Engineer: The target is a putative LPLAT superfamily acyltransferase from Sphingomonas: MTGDRDTTARLQRLLRVDAAAAGCTIRALDEDSHAVPWRSAWFDGTRHHLHFQARVDGRLDAWLGTLDAREWRVPGQLVIDWAVARHGDRLILTALALDPDSA

The starting nanobody, numbered sequentially rather than by an antibody scheme, is: QVQLQESGGGLVQAGGSLRLSCAASGNTSSILFMGWYRQAPGKEREFVAAIATGGITNYADSVKGRFTISRDNAKNTVYLQMNSLKPEDTAVYYCASDDLRYWGQGTQVTVSS

Computed backbone of the complex, before any changes:
């Protein structure tokens, strides 16, 4: 849906701003970023795959360890289950955006 | 491996209340979702309620407004507060996690009229 791409872009912006406040520069790779519908037995949502270019350093590693401790403001959704993959200067962050039950 | 253990079942009069607990142990750091199903004799197991990490909940229509699911992440325990119980709520209640991969042994709830 169109909202999934808006949410991907919003998460990339939120992450870039939050990283910058922690002294880390990350650059969104929009063309590589995407969202995949996700369903479980009890909940529906979207899994976002967010690609960034970022230089490896200890500040970045420290910041990455805080992702699950932060509230990521996406209207109407709860963002959880952050995972990090890194391949050289490529940073791949995944998160699950859950839809509320009342939908 | 994750192990789930229910407790808190029993016999209660219609209109009464019970609180079920489900304690998770083992490799619990990966559990995102926990929920409750129930099965009455001769019937298929049916969904009751579920809760996600972070607190979003989902309820079956038949229990909405009467049952409340909650979670204590520090204890890896999920609770089902059952109020205004009806004879139709009589069943074995099962705790489940992770897309129904792990199940407890069940706890009997009996609501007498």
């Amino acid at each position: 849906m169109t909202g999934d791409r808006d949410t991907t872009a919003r998460l990339q912006r939120l992450l870039r701003v939050d990283a910058a406040a922690a002294g880390c520069t990350i650059r969104a790779l929009d063309e590589d970023s995407h969202a995949v519908p996700w369903r479980s037995a009890w909940f529906d949502g979207t899994r976002h795959h967010l690609h960034f270019q970022a230089r490896v350093d200890g500040r970045l590693d420290a910041w990455l360890g805080t992702l699950d401790a932060r509230e990521w403001r996406v209207p109407g959704q709860l963002v959880i289950d952050w995972a990090v993959a890194r391949h050289g200067d490529r940073l791949i962050l995944t998160a699950l955006a859950l839809d509320p039950d009342s939908a | 491996q994750v192990q789930l253990q229910e407790s808190g079942g029993g016999l209660v009069q219609a209109g009464g209340s019970l609180r079920l607990s489900c304690a998770a142990s083992g490799n619990t750091s990966s559990i995102l979702f926990m929920g409750w199903y129930r099965q009455a004799p001769g019937k298929e197991r049916e969904f009751v309620a579920a809760i996600a990490t972070g607190g979003i909940t989902n309820y079956a229509d038949s229990v909405k407004g009467r049952f409340t699911i909650s979670r204590d992440n520090a204890k890896n325990t999920v609770y089902l507060q059952m109020n205004s119980l009806k004879p139709e709520d009589t069943a074995v209640y099962y705790c489940a996690s992770d897309d129904l991969r792990y199940w407890g042994q069940g706890t009997q709830v009996t609501v007498s009229s």

Where does it sit?

Analyst: Around a target loop bearing W42 and F43. Binder F33, in CDR1, touches both, plus target W38 and L98. Framework residues Y37 and F47 meet W42, and Y37 hydrogen bonds to it. CDR2 covers F43, while CDR3 lies along target S40 to W42. All structures and binding outcomes here come from a prediction model, not from laboratory measurement.

Engineer: The first round combines G35D in CDR1 and L100S in CDR3. G35 grazes target W42, and L100 rests on target A41 and W42. Is binding preserved, improved or reduced?

Analyst: Sharply reduced, in the prediction, with no reliable pose. Both substitutions put polar groups beside the tryptophan ring, which may be the trouble. The starting design remains the template, our best so far.

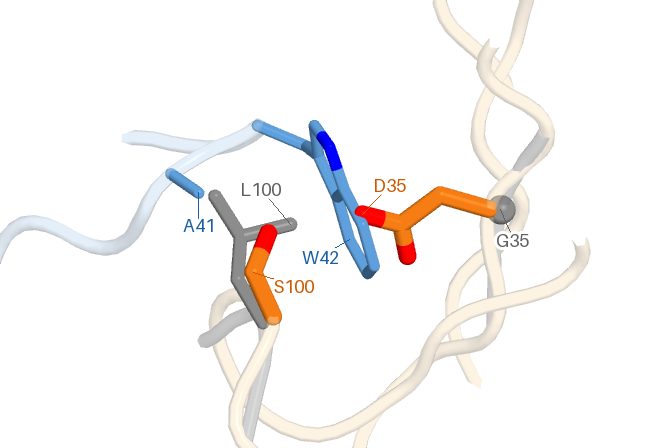
G35D and L100S laid onto the earlier pose near target A41 and W42, with old side chains gray, new ones orange and target residues blue. In every panel, a dashed line is a polar contact in that particular model; some don't hold up in repeat predictions, and the text doesn't count them.

Engineer: Next are A52S in CDR2 and S97L in CDR3. A52 lies against target F43, and S97 skims W42. Is it correct that this variant outperforms the template?

Analyst: Correct, it is predicted to, and both substitutions carry forward. S52 lightly touches target F43, L78 and L98, while L97 still only skims W42. Binder D98 now meets W42, and binder D99 loses target S40 and its hydrogen bond to the A41 backbone. CDR3 may be settling differently against the tryptophan.

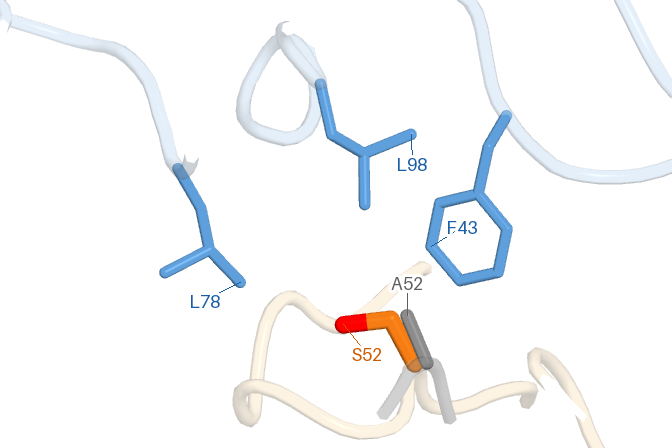
A52S with target F43, L78 and L98.

Engineer: In CDR2, T53 brushes target I80, and I56 contacts target F43, L78 and P100. Do T53K and I56L make the binder less effective?

Analyst: No, it is modelled as more effective and becomes the template. K53 has no stable partner. L56 keeps F43 and P100 but trades L78 for target L98, and binder S52 closes onto F43. Leucine's shape may suit this hydrophobic patch, though the credit cannot be divided.

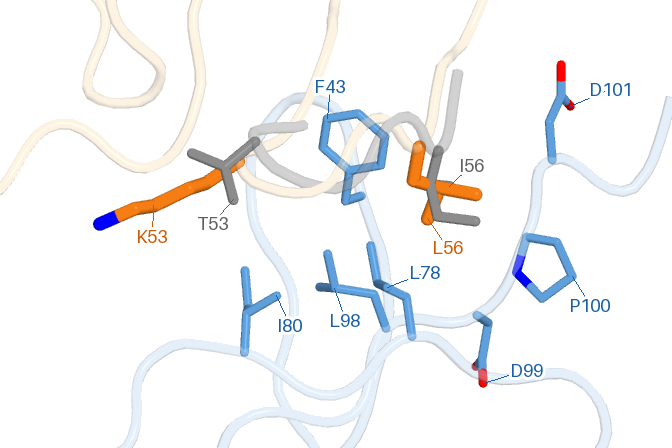
I56L and T53K near target F43, L78, I80, L98 and P100.

Engineer: L97S reverts a residue that only grazes target W42. What happens to binding?

Analyst: Predicted binding falls. Serine grazes W42 too, but binder D98 loses its contact with the ring. Leucine probably helps indirectly, by shaping CDR3.

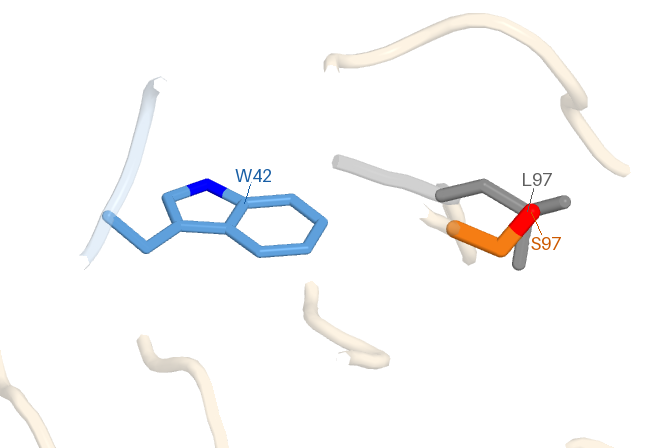
L97S beside target W42.

Engineer: Now F33W with D98M. F33 nestles among target W38, W42, F43 and L98, and binder D98 leans on W42. Does this beat the template?

Analyst: No, it is computed to do far worse and finds no dependable pose. Tryptophan may be too large for that pocket, but the methionine could also contribute.

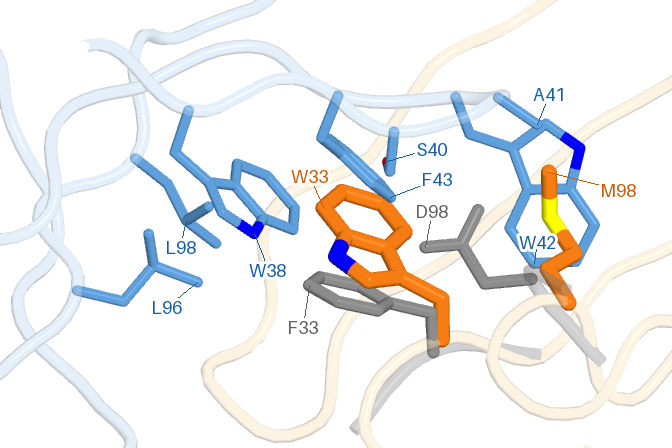
F33W and D98M laid onto the earlier pose near target W38, W42, F43 and L98.

Engineer: L32 touches target D81, next to F33 in its aromatic pocket. Do L32I and F33K weaken the binder?

Analyst: Yes, greatly, by the prediction, and its placement becomes uncertain. Burying lysine's charge among hydrophobic residues is a likely cost, though L32I is not tested alone.

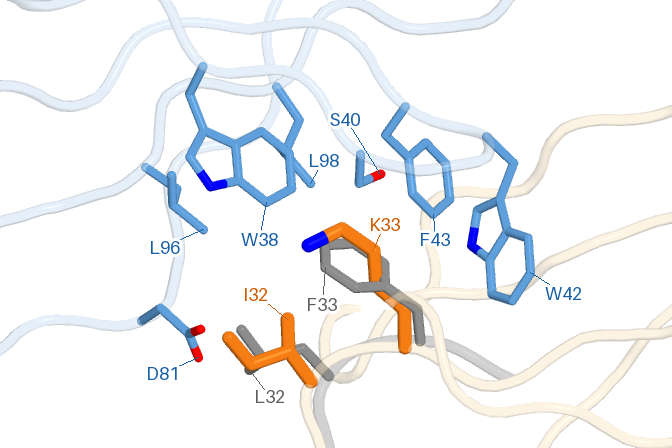
F33K and L32I near target W38, W42, F43 and D81.

Engineer: This round pairs F33K, in that same pocket, with G54Y in CDR2, where glycine just reaches target L78. Does binding hold, rise or fall?

Analyst: It is expected to fall steeply, with no convincing pose. Losing the F33 ring could explain that, so we learn little about position 54.

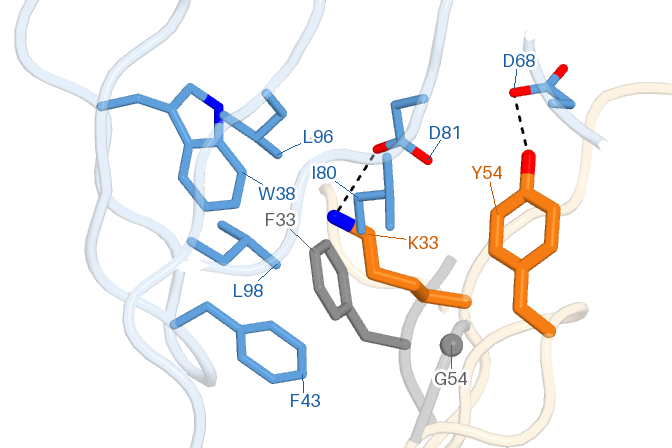
F33K and G54Y near target W38, F43, D68 and I80.

Engineer: G35 skims target W42, and S52 sits against F43. Is a variant with G35L and S52E stronger than the template?

Analyst: No, the model makes it much weaker and cannot place it reliably. Both variants replacing G35 fare badly, hinting at little room there, but glutamate against a phenylalanine is also suspect.

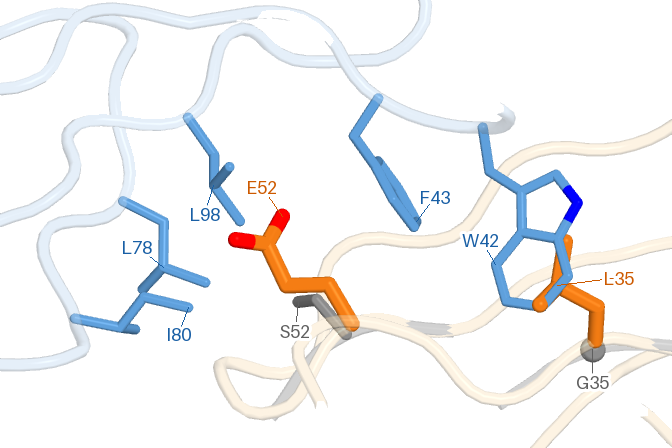
S52E and G35L laid onto the earlier pose near target W42 and F43.

Engineer: N58, in CDR2, hydrogen bonds to the target's W42 backbone and touches F43. Does N58T make the binder less effective?

Analyst: No, it is predicted to be about equally effective, so the template stays. T58 keeps F43 and hydrogen bonds to target D101 instead, while binder A96 loses W42. The new bond plausibly offsets the losses.

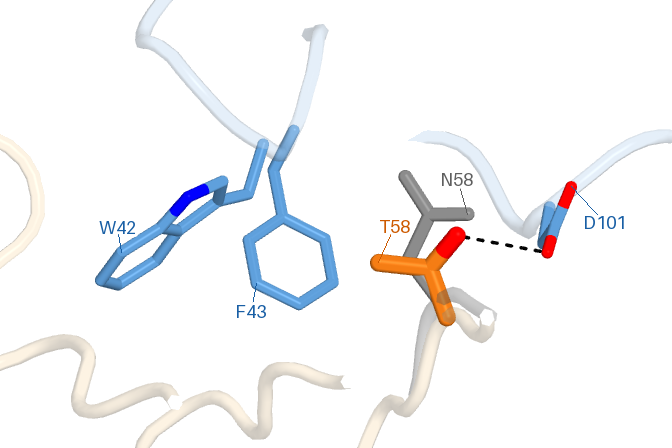
N58T with target W42, F43 and D101.

Engineer: A50, in CDR2, lies against target W42 and F43, and N58 contacts both as well. How does binding respond to A50Y with N58M?

Analyst: Computed binding drops heavily, leaving no trustworthy pose. Tyrosine may crowd the rings, and methionine lacks asparagine's hydrogen-bonding amide.

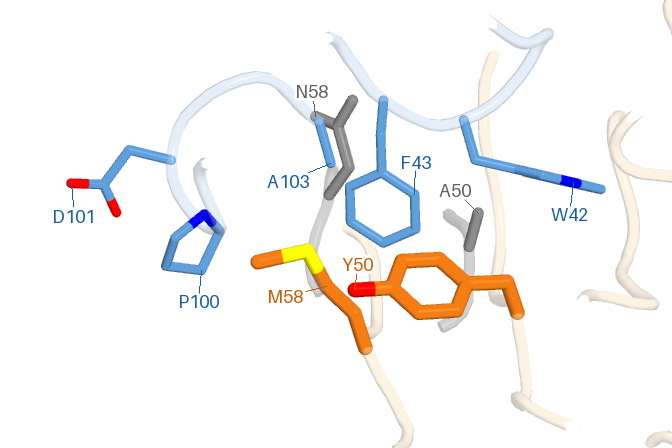
A50Y and N58M near target W42, F43 and D101.

Engineer: Does A50Y alone, against those same two rings, outperform the template?

Analyst: No, it is predicted to fall far short, again without a settled pose. This substitution is therefore sufficient for the loss. Alanine's methyl group probably fills what little space there is.

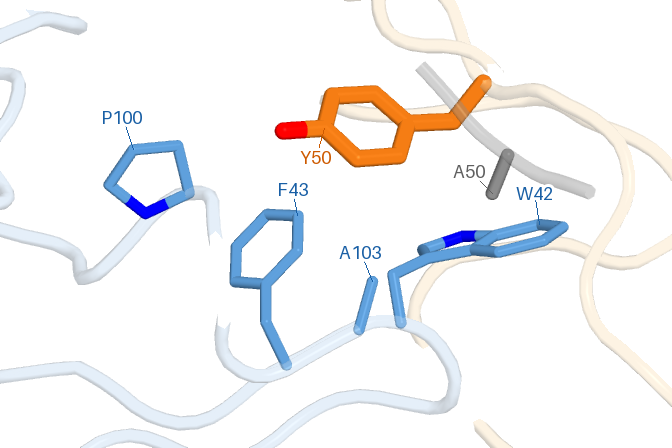
A50Y near target W42 and F43.

Engineer: S52 touches target F43, while K53 has no regular partner. Do S52V and K53M impair binding?

Analyst: Yes, severely, in the model. V52 keeps F43 and adds target L98, M53 finds no lasting contact, and binder A96 loses W42. Those contacts do not explain so large a drop.

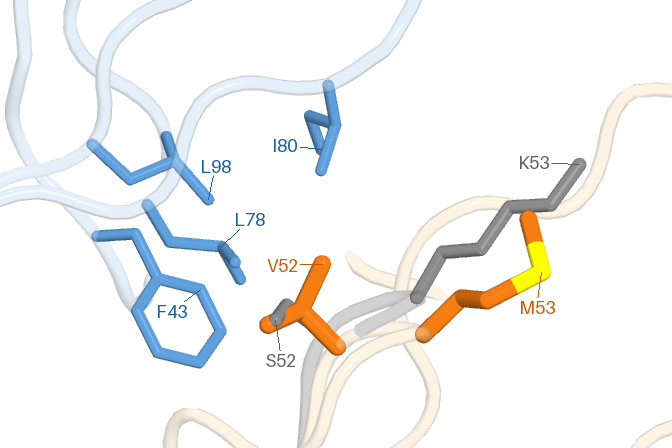
S52V and K53M near target F43, L78, I80 and L98.

Engineer: Binder D98 and L100 both rest on target W42. Do D98H and L100H preserve, improve or reduce binding?

Analyst: They reduce predicted binding. H98 meets target S40 instead, and H100 holds no consistent contact. The likely cost is less CDR3 cover for the tryptophan.

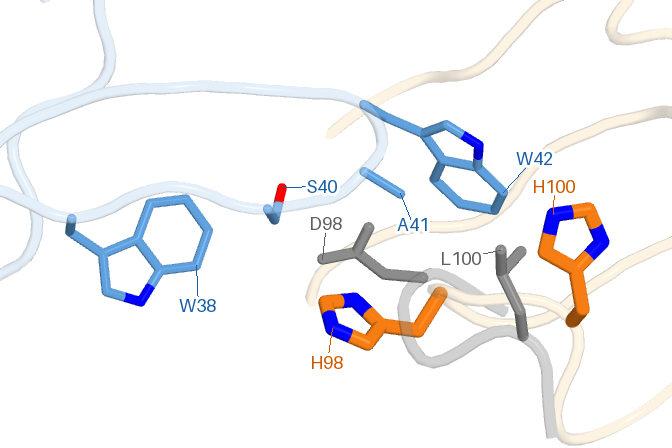
D98H and L100H near target S40, A41 and W42.

Engineer: F33E replaces the ring among target W38, W42, F43 and L98. Does it surpass the template?

Analyst: No, it is expected to bind far less well. E33 hydrogen bonds to target S40 and keeps W42 and F43, but loses W38 and L98. Binder D98 also leaves W42. A hydrogen bond apparently cannot repay the lost hydrophobic packing and a charge in the pocket.

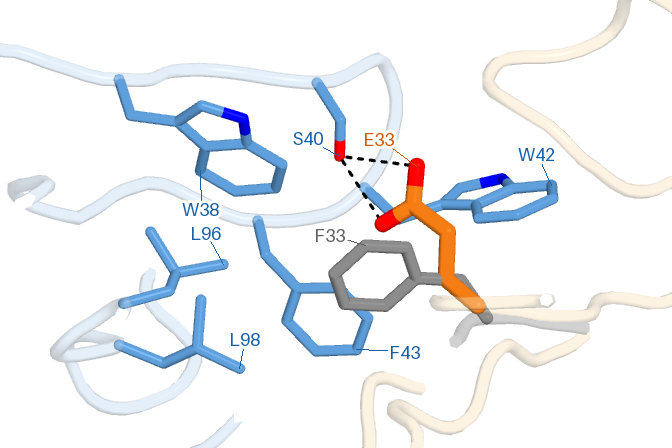
F33E with target W38, S40, W42, F43 and L98.

Engineer: L32 meets target D81, and G54 brushes L78. Do L32I and G54D leave the binder less effective?

Analyst: Yes, much less, as modelled, with its position in doubt. Aspartate may be unwelcome near hydrophobic L78 and acidic D81, but the isoleucine's share is unknown.

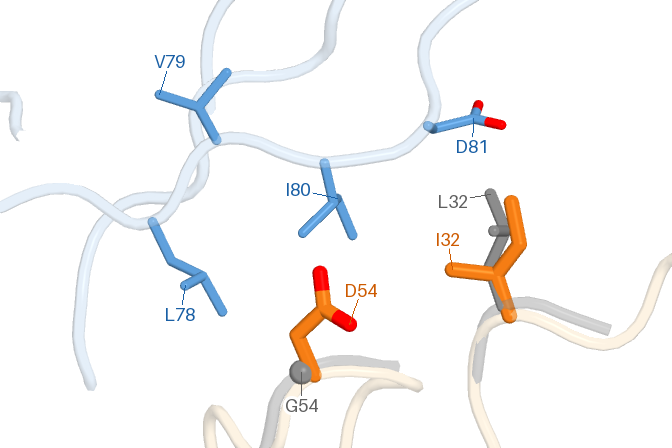
L32I and G54D near target L78, I80 and D81.

Engineer: L97D changes the leucine that lightly touches target W42. Which way does binding go?

Analyst: Far down, in the prediction. D97 still just touches W42, so contacts offer no explanation. Both polar replacements trail leucine, and a charge beside binder D98 and D99 may further unsettle CDR3.

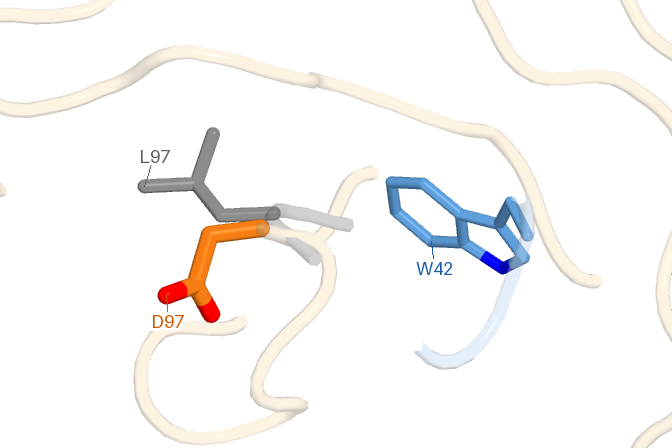
L97D beside target W42.

Engineer: Next come F33Y, in the pocket by target W38 and F43, and G55D, where the CDR2 glycine grazes target L78. Is this an advance on the template?

Analyst: No, it is computed to be far behind, with no credible pose. The pocket may not accept a hydroxyl, or the loop may need its glycine. The pair cannot be separated.

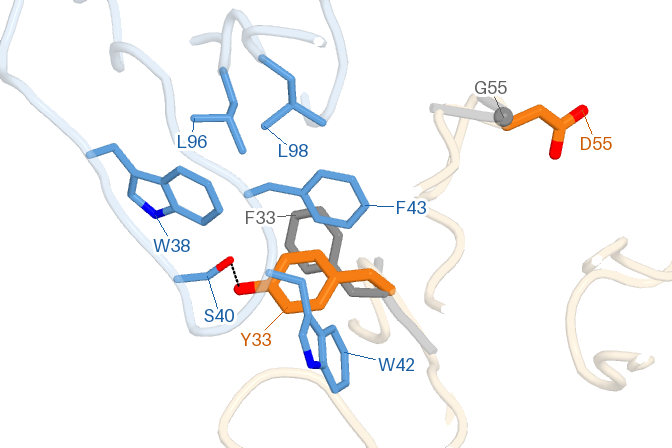
F33Y and G55D near target W38, W42, F43 and L98.

Engineer: G54F puts a ring where glycine only brushes target L78. Does it weaken binding?

Analyst: No, predicted binding strengthens, and this becomes the template. F54 lies against target L78 and I80 on strands, and R70 and E71 in a loop. Binder K53 now forms a salt bridge with target D68 and hydrogen bonds to its backbone. The ring likely covers unused hydrophobic surface and helps position the lysine.

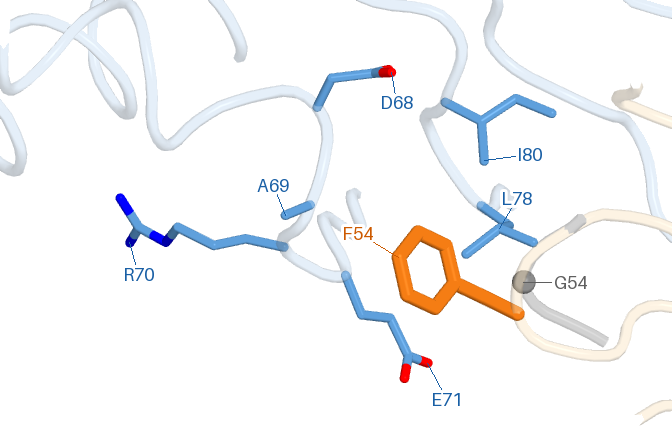
G54F with target D68, R70, E71, L78 and I80.

Engineer: Which design is best overall?

Analyst: That one, carrying A52S, T53K, G54F, I56L and S97L. It has a confidently modelled interface and is predicted to bind far better than the start: QVQLQESGGGLVQAGGSLRLSCAASGNTSSILFMGWYRQAPGKEREFVAAISKFGLTNYADSVKGRFTISRDNAKNTVYLQMNSLKPEDTAVYYCALDDLRYWGQGTQVTVSS

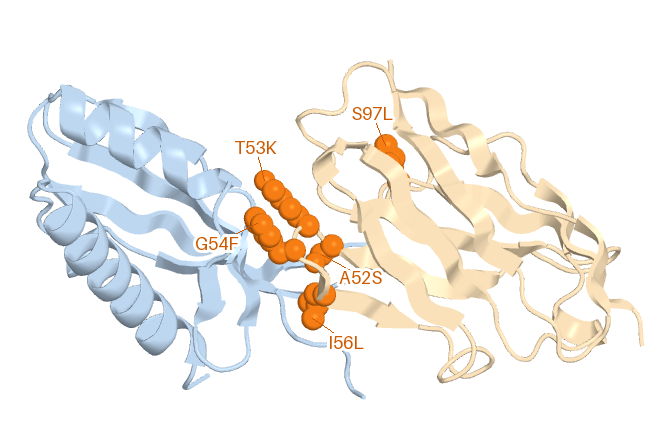
The final complex, target pale blue and binder pale orange, with side chains that differ from the start as orange spheres.

Engineer: So what does this target want from a binder?

Analyst: The predictions favor close, mostly hydrophobic packing around target W42 and F43. On the binder, that means phenylalanine at 33, a small residue at 50, and the untested Y37 and F47 kept in place. Position 58 accepts asparagine or threonine as a hydrogen-bonding partner. In CDR3, leucine is preferred at 97, with D98 and L100 covering the tryptophan. In CDR2, S52 and L56 meet target F43, while phenylalanine at 54 extends the interface over target L78 and I80, alongside K53 pairing with target D68.

The predictions argue against charge at binder position 33, bulk at 50, and serine or aspartate at 97. Replacing binder L32, G35 or G55 also looks risky, though that evidence comes only from paired substitutions.